# Editing an antibody Fv against a DUF3349 domain-containing protein

The binder, an antibody Fv, covers a largely helical surface of a DUF3349 domain-containing protein from Pseudomonadaceae, where charged side chains lie beside aromatic and polar ones. All structures and binding effects described here, however plausible, are computed rather than measured.

Target sequence: MTTPAELHESLLDTFNMLNKAYPDGINERDYFPILALLYEFFSDRNLANLISNITKKDPDLVLNDIYASVSTKKPSDTEIQSIKTHLNKYDFSSICTDD

Starting design: VH: QVQLVQSGAEVKKPGASVKVSCKASGYTFTNSEISWVRQAPGQGLEWMGVILHGGNTLYAQKLQGRVTMTTDTSTSTAYMELRSLRSDDTAVYYCARRLSLRDVVWGQGTTVTVSS VL: DIQMTQSPSSLSASVGDRVTITCRASEDIYVSLSWYQQKPGKAPKLLIYAASTLQTGVPSRFSGSGSGTDFTLTISSLQPEDFATYYCQQRLSGDTFGQGTKLEIK

Predicted starting complex, target first:
Amino acid sequence: MTTPAELHESLLDTFNMLNKAYPDGINERDYFPILALLYEFFSDRNLANLISNITKKDPDLVLNDIYASVSTKKPSDTEIQSIKTHLNKYDFSSICTDD
Amino acid sequence: QVQLVQSGAEVKKPGASVKVSCKASGYTFTNSEISWVRQAPGQGLEWMGVILHGGNTLYAQKLQGRVTMTTDTSTSTAYMELRSLRSDDTAVYYCARRLSLRDVVWGQGTTVTVSS
Amino acid sequence: DIQMTQSPSSLSASVGDRVTITCRASEDIYVSLSWYQQKPGKAPKLLIYAASTLQTGVPSRFSGSGSGTDFTLTISSLQPEDFATYYCQQRLSGDTFGQGTKLEIK
């Protein structure tokens, strides 16, 4: 897997955090909850490119998955909170902030 | 708080080029995507293209080869250049910045008139 | 590019009416569709994203439905401030707009 040369520092930090949290790749159970957690912090296309580089999925398919994560495939609040708790072990709250 | 301020109106002759700027304030420029959309008088919205963080672009097929979108992160400014202008390029040109899935901010529009 | 076809191109309706605008994509766009409202001389305003999710601050009389190729915007009880042109936009590959639907209120 190659790190995109065009990723900004905050995108690269998130990319590195996810690789640390999921060294064997993002599993099927956590995929939509991760998208539903992260969509507030990035544009949909920037997030799609970041997730595409981790999962090797087509970025256009990831883009649609992001939309589905807030609509037709929206995870429960419990599932999303579980992912947030897991990612906080890898500095999620410091990396993904609304300032 | 986020504002996008576009450059002023332009009058051009056919065959010339135009470069419209879109300056962001109230947010760091580096985490967003910038789209350009135009609207000819009395017509609908026409997507022109998008530039992502890091400089990757995707252009509308109709405009491929005539349009260049760039950013300058040091000034938080996006640029759209349209070359080989024709009279049917007369339009209001908007930049739109997507901060997240649901947070989109539009510039005020820049009128470009192409006439002989 | 993915083509978006809106119907109707224009319509007139009275305050209190239920209004339905449709949008068809030339290929499957799943739920990657947004609806915008544009008033004369103004930039477009996002109403609905992800086909059916209402943007913050948009009145609940607006709703969106559909997936795949066929999508609908509904205004359940038309108000005077809803006079505008409405656009669908696909977000899957590029950002292609429909041609617009001009809504006139009598």

Residues are numbered sequentially along each chain, not by an antibody scheme. Initially, the heavy chain lies over the target's Tyr39 to Asn46 and reaches His8, while the light chain covers the target's Asp60 to Ala68. Both meet at target Asp44 and Arg45. Each design is built on and compared with the best so far, called the working design.

## 1. Heavy-chain L101V and light-chain D95K

Heavy-chain Leu101 rests against target Tyr39, Asp44 and Tyr67, and light-chain Asp95 forms a salt bridge with target Arg45. Replacing both is expected to reduce affinity sharply, so the starting design stays. No reliable binding pose emerges. Lysine may be repelled by Arg45, and valine has less reach than leucine, but the two effects cannot be separated.

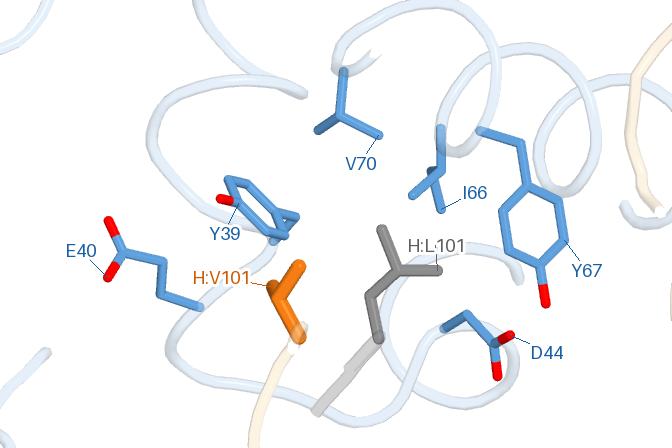
Heavy-chain L101V is laid onto the earlier pose near target Tyr39, Asp44 and Tyr67, with the old side chain gray, the new one orange and target residues blue. Only one of the repeated predictions is pictured each time, with dashes for its possible hydrogen bonds; some don't hold up in repeat predictions, and the text doesn't count them.

## 2. Light-chain T53V

Light-chain Thr53, in CDR-L2, only grazes target Val70 and Ser71. The valine variant is superior by the score and becomes the working design. Val53 packs against both residues. The edit exchanges a hydroxyl for a methyl with little change in shape, which probably suits the nonpolar Val70.

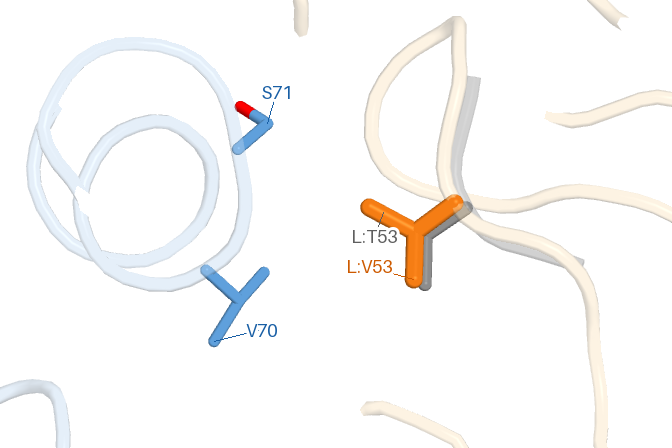
Light-chain T53V is shown beside target Val70 and Ser71.

## 3. Heavy-chain G54Y and S100Y, light-chain Y30F

Heavy-chain Gly54 brushes target His8, heavy-chain Ser100 lies against target Glu40, and light-chain Tyr30 against target Asn64. This design is far inferior by the score and is dropped. It cannot be placed on the target with confidence. Two large rings replacing small residues may crowd the interface, though no single edit can be blamed.

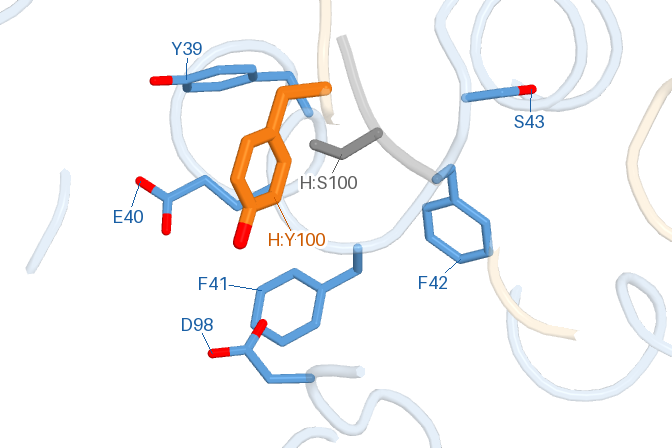
Heavy-chain S100Y is shown near target Tyr39 to Ser43 and Asp98.

## 4. Heavy-chain V50Y and L99P

In the working design, heavy-chain Val50 makes marginal contact with target Arg45, as does heavy-chain Leu99 with target Phe41 to Ser43. Predicted affinity is about unchanged, and neither edit is kept. Tyr50 packs against Arg45, and Pro99 makes a backbone hydrogen bond with Ser43. Heavy-chain Glu33 and Arg98 lose their contacts with Ser43, perhaps offsetting these gains.

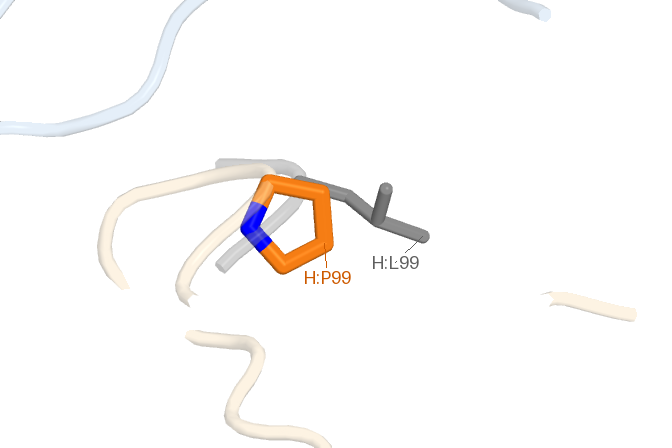
Heavy-chain L99P is shown with no target residue close enough to draw.

## 5. Heavy-chain H53N

Heavy-chain His53, in CDR-H2, sits against target His8. Asparagine here is level by the score, so the working design stands. Asn53 keeps that contact, reaches target Asn46 and hydrogen-bonds to target Ser10. Light-chain contacts with target Asp60 and Asn64 are lost, which may cancel the benefit.

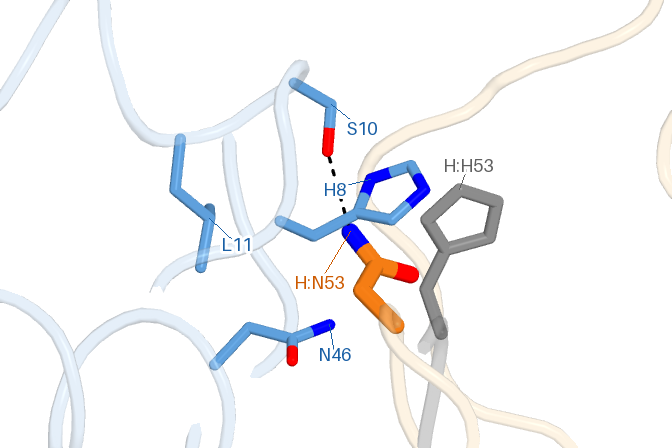
Heavy-chain H53N is shown among target His8, Ser10, Leu11 and Asn46.

## 6. Heavy-chain H53N, R98Q and L99P

Heavy-chain His53 touches target His8, and Leu99 skims target Phe41 to Ser43. Heavy-chain Arg98 packs against target Ser43 and pairs with target Asp44. Together the edits are expected to enhance affinity, and all three enter the working design.

Asn53 again contacts target His8, Ser10 and Asn46, but Gln98 has no stable partner and Pro99 makes only light contact. The contacts do not readily explain the gain. Proline may stiffen CDR-H3, or removing a positive charge may help near target Arg45. Either way, the Arg98 salt bridge is dispensable in this combination.

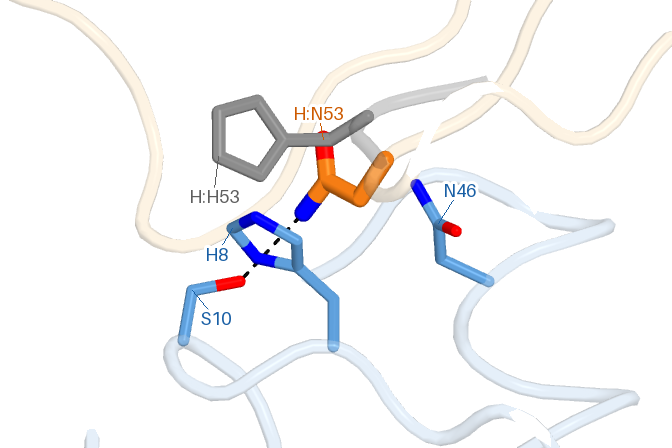
Heavy-chain H53N is shown with target His8, Ser10 and Asn46.

## 7. Light-chain Y30L and R91Q

Light-chain Tyr30 rests on target Asn64. Light-chain Arg91 forms a salt bridge with target Asp44, and both packs against and hydrogen-bonds to target Tyr67. The pair of edits is expected to reduce affinity and is discarded. Leu30 still meets Asn64, whereas Gln91 retains only the packing on Tyr67. The lost polar contacts are the likelier cause.

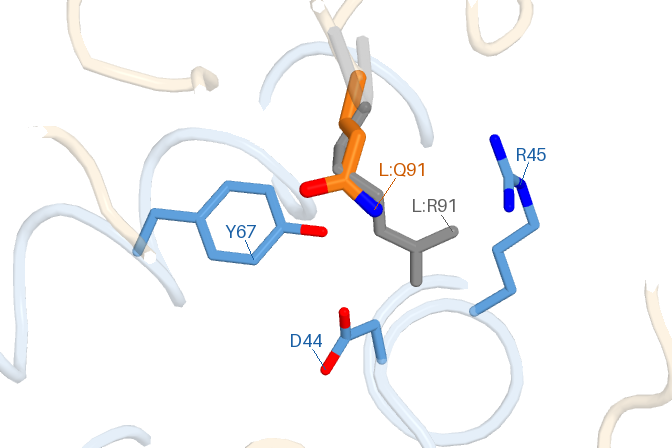
Light-chain R91Q is shown with target Asp44, Arg45 and Tyr67.

## 8. Heavy-chain S32F and N56D, light-chain S32A

The backbone of heavy-chain Ser32 hydrogen-bonds to target Asn46, and heavy-chain Asn56 grazes target Glu6. Light-chain Ser32 hydrogen-bonds to target Asn64 and packs against target Tyr67. The result is inferior by the score and is set aside.

Both serine positions lose their hydrogen bonds, Asp56 finds no steady partner, and light-chain Arg91 loses its bond to Tyr67. This thinner polar network plausibly accounts for the decline.

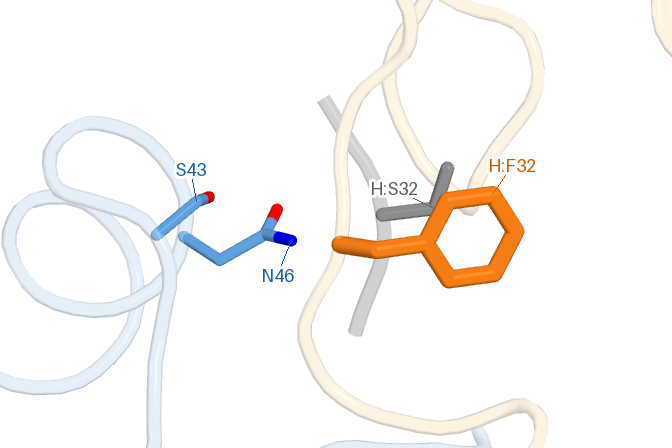
Heavy-chain S32F is shown beside target Ser43 and Asn46.

## 9. Heavy-chain Y27S, light-chain V31M and S32M

Heavy-chain Tyr27 just reaches target Asp99. Light-chain Val31 lies against target Tyr67 and Ala68, while light-chain Ser32 engages target Asn64 and Tyr67. These edits are expected to reduce affinity and are not retained.

The methionines extend to target Thr72 and Leu63, but the serine's hydrogen bond to Asn64 disappears. Heavy-chain Glu33 also loses contacts with target Arg45, and light-chain Val53 leaves target Val70. The added bulk seems to disturb more than it contributes.

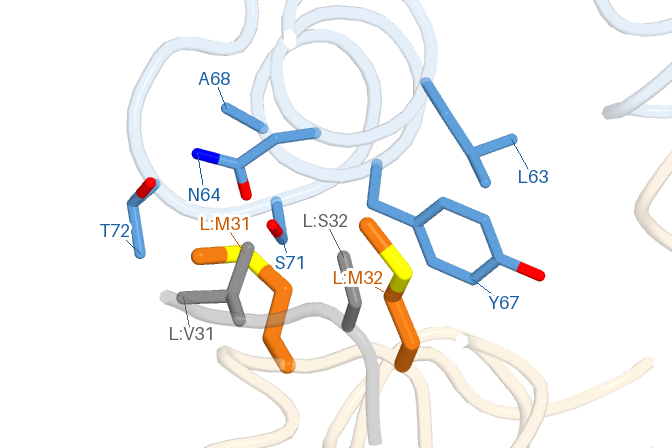
Light-chain V31M and S32M are shown along target Leu63, Asn64, Tyr67, Ala68 and Thr72.

## 10. Light-chain Y30K and A50S

Light-chain Tyr30 and Ala50 pack against target Asn64 and Tyr67, respectively. By the score this design is greatly inferior, and the working design stays. Both contacts persist, and Ser50 adds a hydrogen bond to the Tyr67 backbone, so the contacts leave the drop unexplained. The cost of burying more polar groups is one possibility.

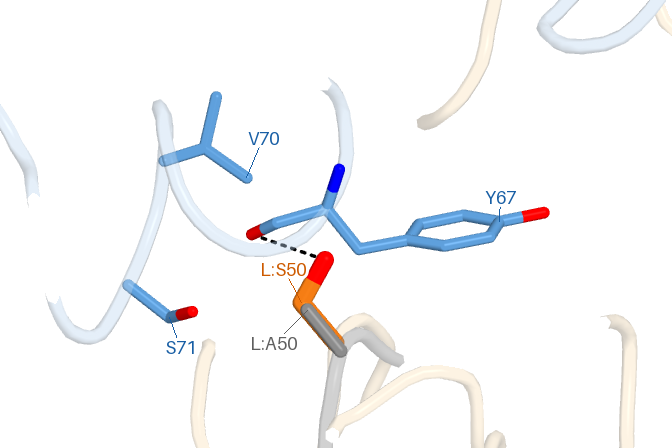
Light-chain A50S is shown near target Tyr67, Val70 and Ser71.

## 11. Heavy-chain F29K, N53L and S100H

Heavy-chain Phe29 has no steady target contact, Asn53 meets target His8, Ser10 and Asn46, and Ser100 grazes target Ser43. No clear change in affinity is expected, and the edits are left behind. Leu53 trades the Ser10 hydrogen bond for packing on target Leu11 and a backbone bond to Asn46. His100 engages target Glu40, and Lys29 brushes target Asp98 and Asp99. More contacts need not improve the prediction.

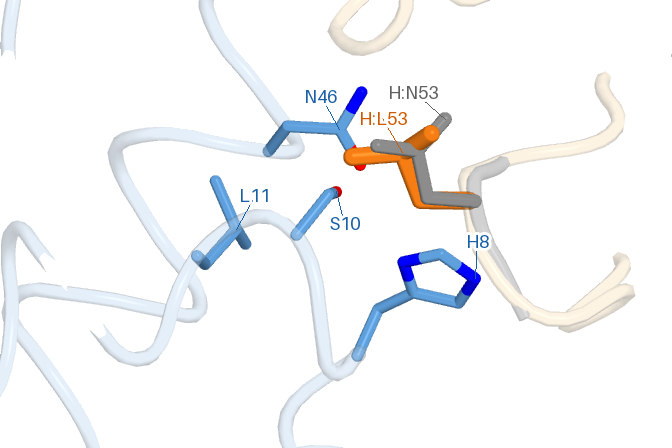
Heavy-chain N53L is shown among target His8, Ser10, Leu11 and Asn46.

## 12. Heavy-chain L52H, light-chain Y30V and S32A

Heavy-chain Leu52 lies against target Arg45. Light-chain Tyr30 packs on target Asn64, to which light-chain Ser32 hydrogen-bonds. The combination is inferior by the score and is dropped. All three positions keep their packing, but Ala32 cannot make the hydroxyl's bond, and heavy-chain Ser32 loses its bond to target Asn46. As in designs 8 and 9, the missing Asn64 bond is a reasonable suspect, though never tested alone.

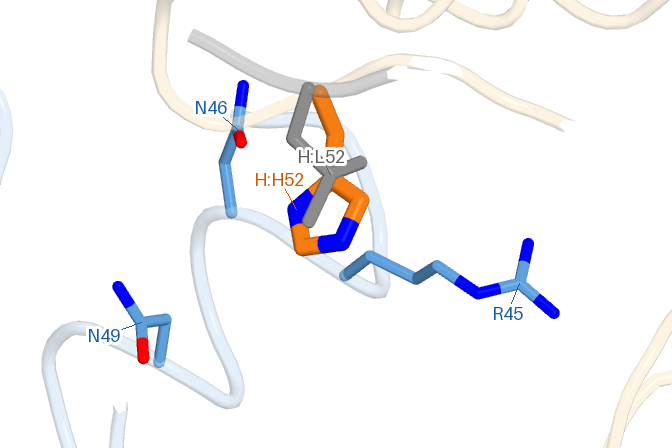
Heavy-chain L52H is shown with target Arg45, Asn46 and Asn49.

## 13. Heavy-chain S32V, light-chain Y30F and D95H

Heavy-chain Ser32 bonds through its backbone to target Asn46, light-chain Tyr30 touches target Asn64, and light-chain Asp95 pairs with target Arg45. The design roughly ties by the score and is not adopted.

The pose shifts. Val32 keeps the backbone bond and Phe30 adds target Ala68, while Arg45 loses its salt bridges to both light-chain position 95 and heavy-chain Glu33. New CDR-H3 contacts with target Glu40 and Phe42 may compensate.

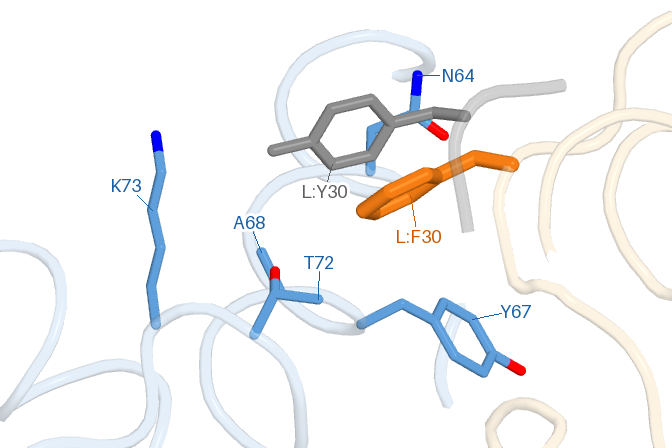
Light-chain Y30F is shown near target Asn64, Tyr67 and Ala68.

## 14. Light-chain A50M and L92Y

Light-chain Ala50 sits against target Tyr67, and light-chain Leu92 against target Asp60. Enlarging both is expected to reduce affinity severely, and the edits are rejected. The model finds no dependable pose, perhaps because one or both side chains are too large to fit against this helix.

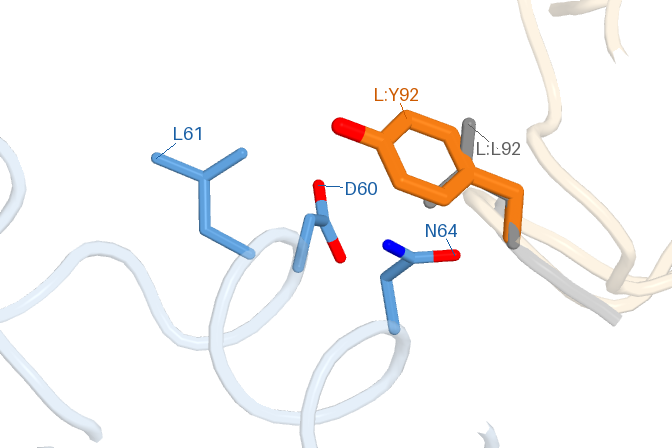
Light-chain L92Y is shown near target Asp60, Leu61 and Asn64.

## 15. Heavy-chain V50Y and L101K

Heavy-chain Val50 only skims target Arg45, and heavy-chain Leu101 has no stable contact in the current working design. The two edits are expected to enhance affinity, and both are carried forward.

Tyr50 packs against Arg45. Lys101 lies along target Tyr39 and Glu40 and forms a salt bridge with the latter. These gains apparently outweigh the hydrogen bonds that heavy-chain Glu33 loses to target Ser43 and the Arg45 backbone. Design 4 included V50Y without a net gain, which points toward the lysine but does not isolate it.

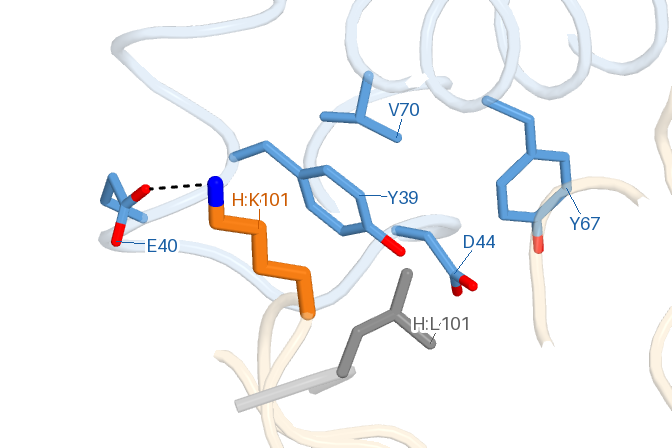
Heavy-chain L101K is shown with target Tyr39, Glu40, Asp44 and Tyr67.

## 16. Heavy-chain T30D and N53Q

Heavy-chain Thr30 brushes target Ser10, and Asn53 now packs only against target His8. Predicted affinity stays about the same, as does the working design. Asp30 has no lasting contact, while Gln53 keeps His8 and hydrogen-bonds to Ser10. As in design 5, that bond brings no evident net benefit.

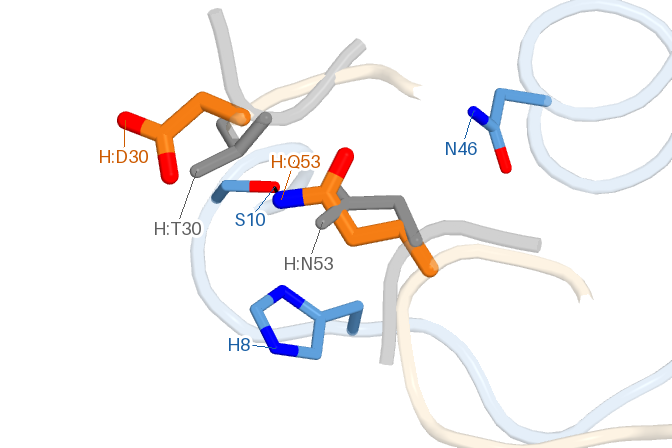
Heavy-chain N53Q and T30D are shown near target His8, Ser10 and Asn46.

## 17. Light-chain R91L

Light-chain Arg91 links target Asp44 and Tyr67, while lying near the like-charged target Arg45. Leucine in its place is expected to reduce affinity and is not kept. Leu91 preserves the Tyr67 packing and a backbone bond to Arg45, but loses the Asp44 salt bridge and the Tyr67 hydrogen bond. Together with design 7, this suggests that those polar contacts outweigh any repulsion from Arg45.

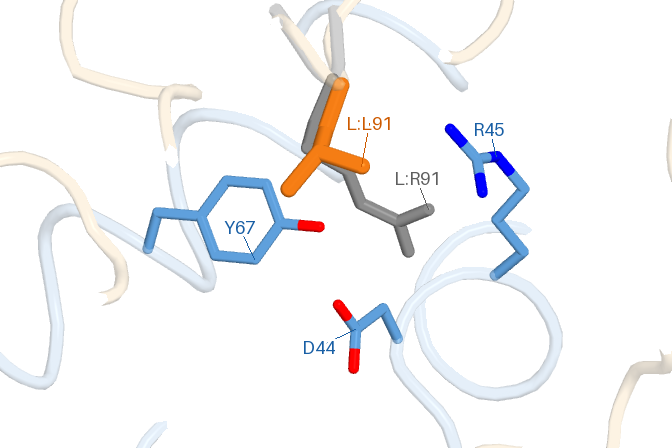
Light-chain R91L is shown with target Asp44, Arg45 and Tyr67.

## What the predictions favor

Design 15 is the best overall, with a confidently modelled interface and a far better predicted outcome than the starting design. It carries light-chain T53V and heavy-chain V50Y, H53N, R98Q, L99P and L101K.

Final design: VH: QVQLVQSGAEVKKPGASVKVSCKASGYTFTNSEISWVRQAPGQGLEWMGYILNGGNTLYAQKLQGRVTMTTDTSTSTAYMELRSLRSDDTAVYYCARQPSKRDVVWGQGTTVTVSS VL: DIQMTQSPSSLSASVGDRVTITCRASEDIYVSLSWYQQKPGKAPKLLIYAASVLQTGVPSRFSGSGSGTDFTLTISSLQPEDFATYYCQQRLSGDTFGQGTKLEIK

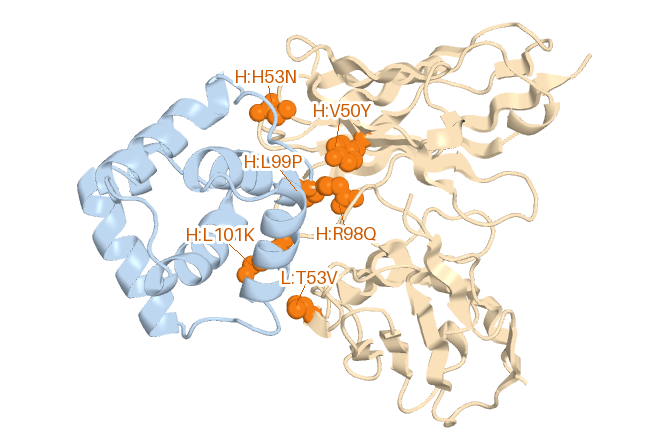
The final complex is shown with the target pale blue, the binder pale orange and the side chains that differ from the start as orange spheres.

At the charged center of the site, the predictions favor arginine at light-chain 91, bridging target Asp44 and Tyr67. Target Arg45 is met by acidic heavy-chain Glu33 and light-chain Asp95, with packing from heavy-chain Tyr50 and Leu52, although a shifted pose can forgo those salt bridges. Lysine at heavy-chain 101 complements target Glu40.

Along the target helix bearing Asn64 and Tyr67, compact light-chain residues are favored: a hydrogen-bonding serine at 32, alanine at 50 and a nonpolar valine at 53 against target Val70. An aromatic ring at light-chain 30 also appears preferable. Heavy-chain 53 is more permissive, accommodating histidine, asparagine, glutamine or leucine.

The predictions argue against removing the polar head of light-chain Arg91. On the weaker evidence of combined edits, they also disfavor losing the hydroxyl of light-chain Ser32, placing lysine at light-chain 95 opposite target Arg45, and adding bulk at several close-fitting positions at once.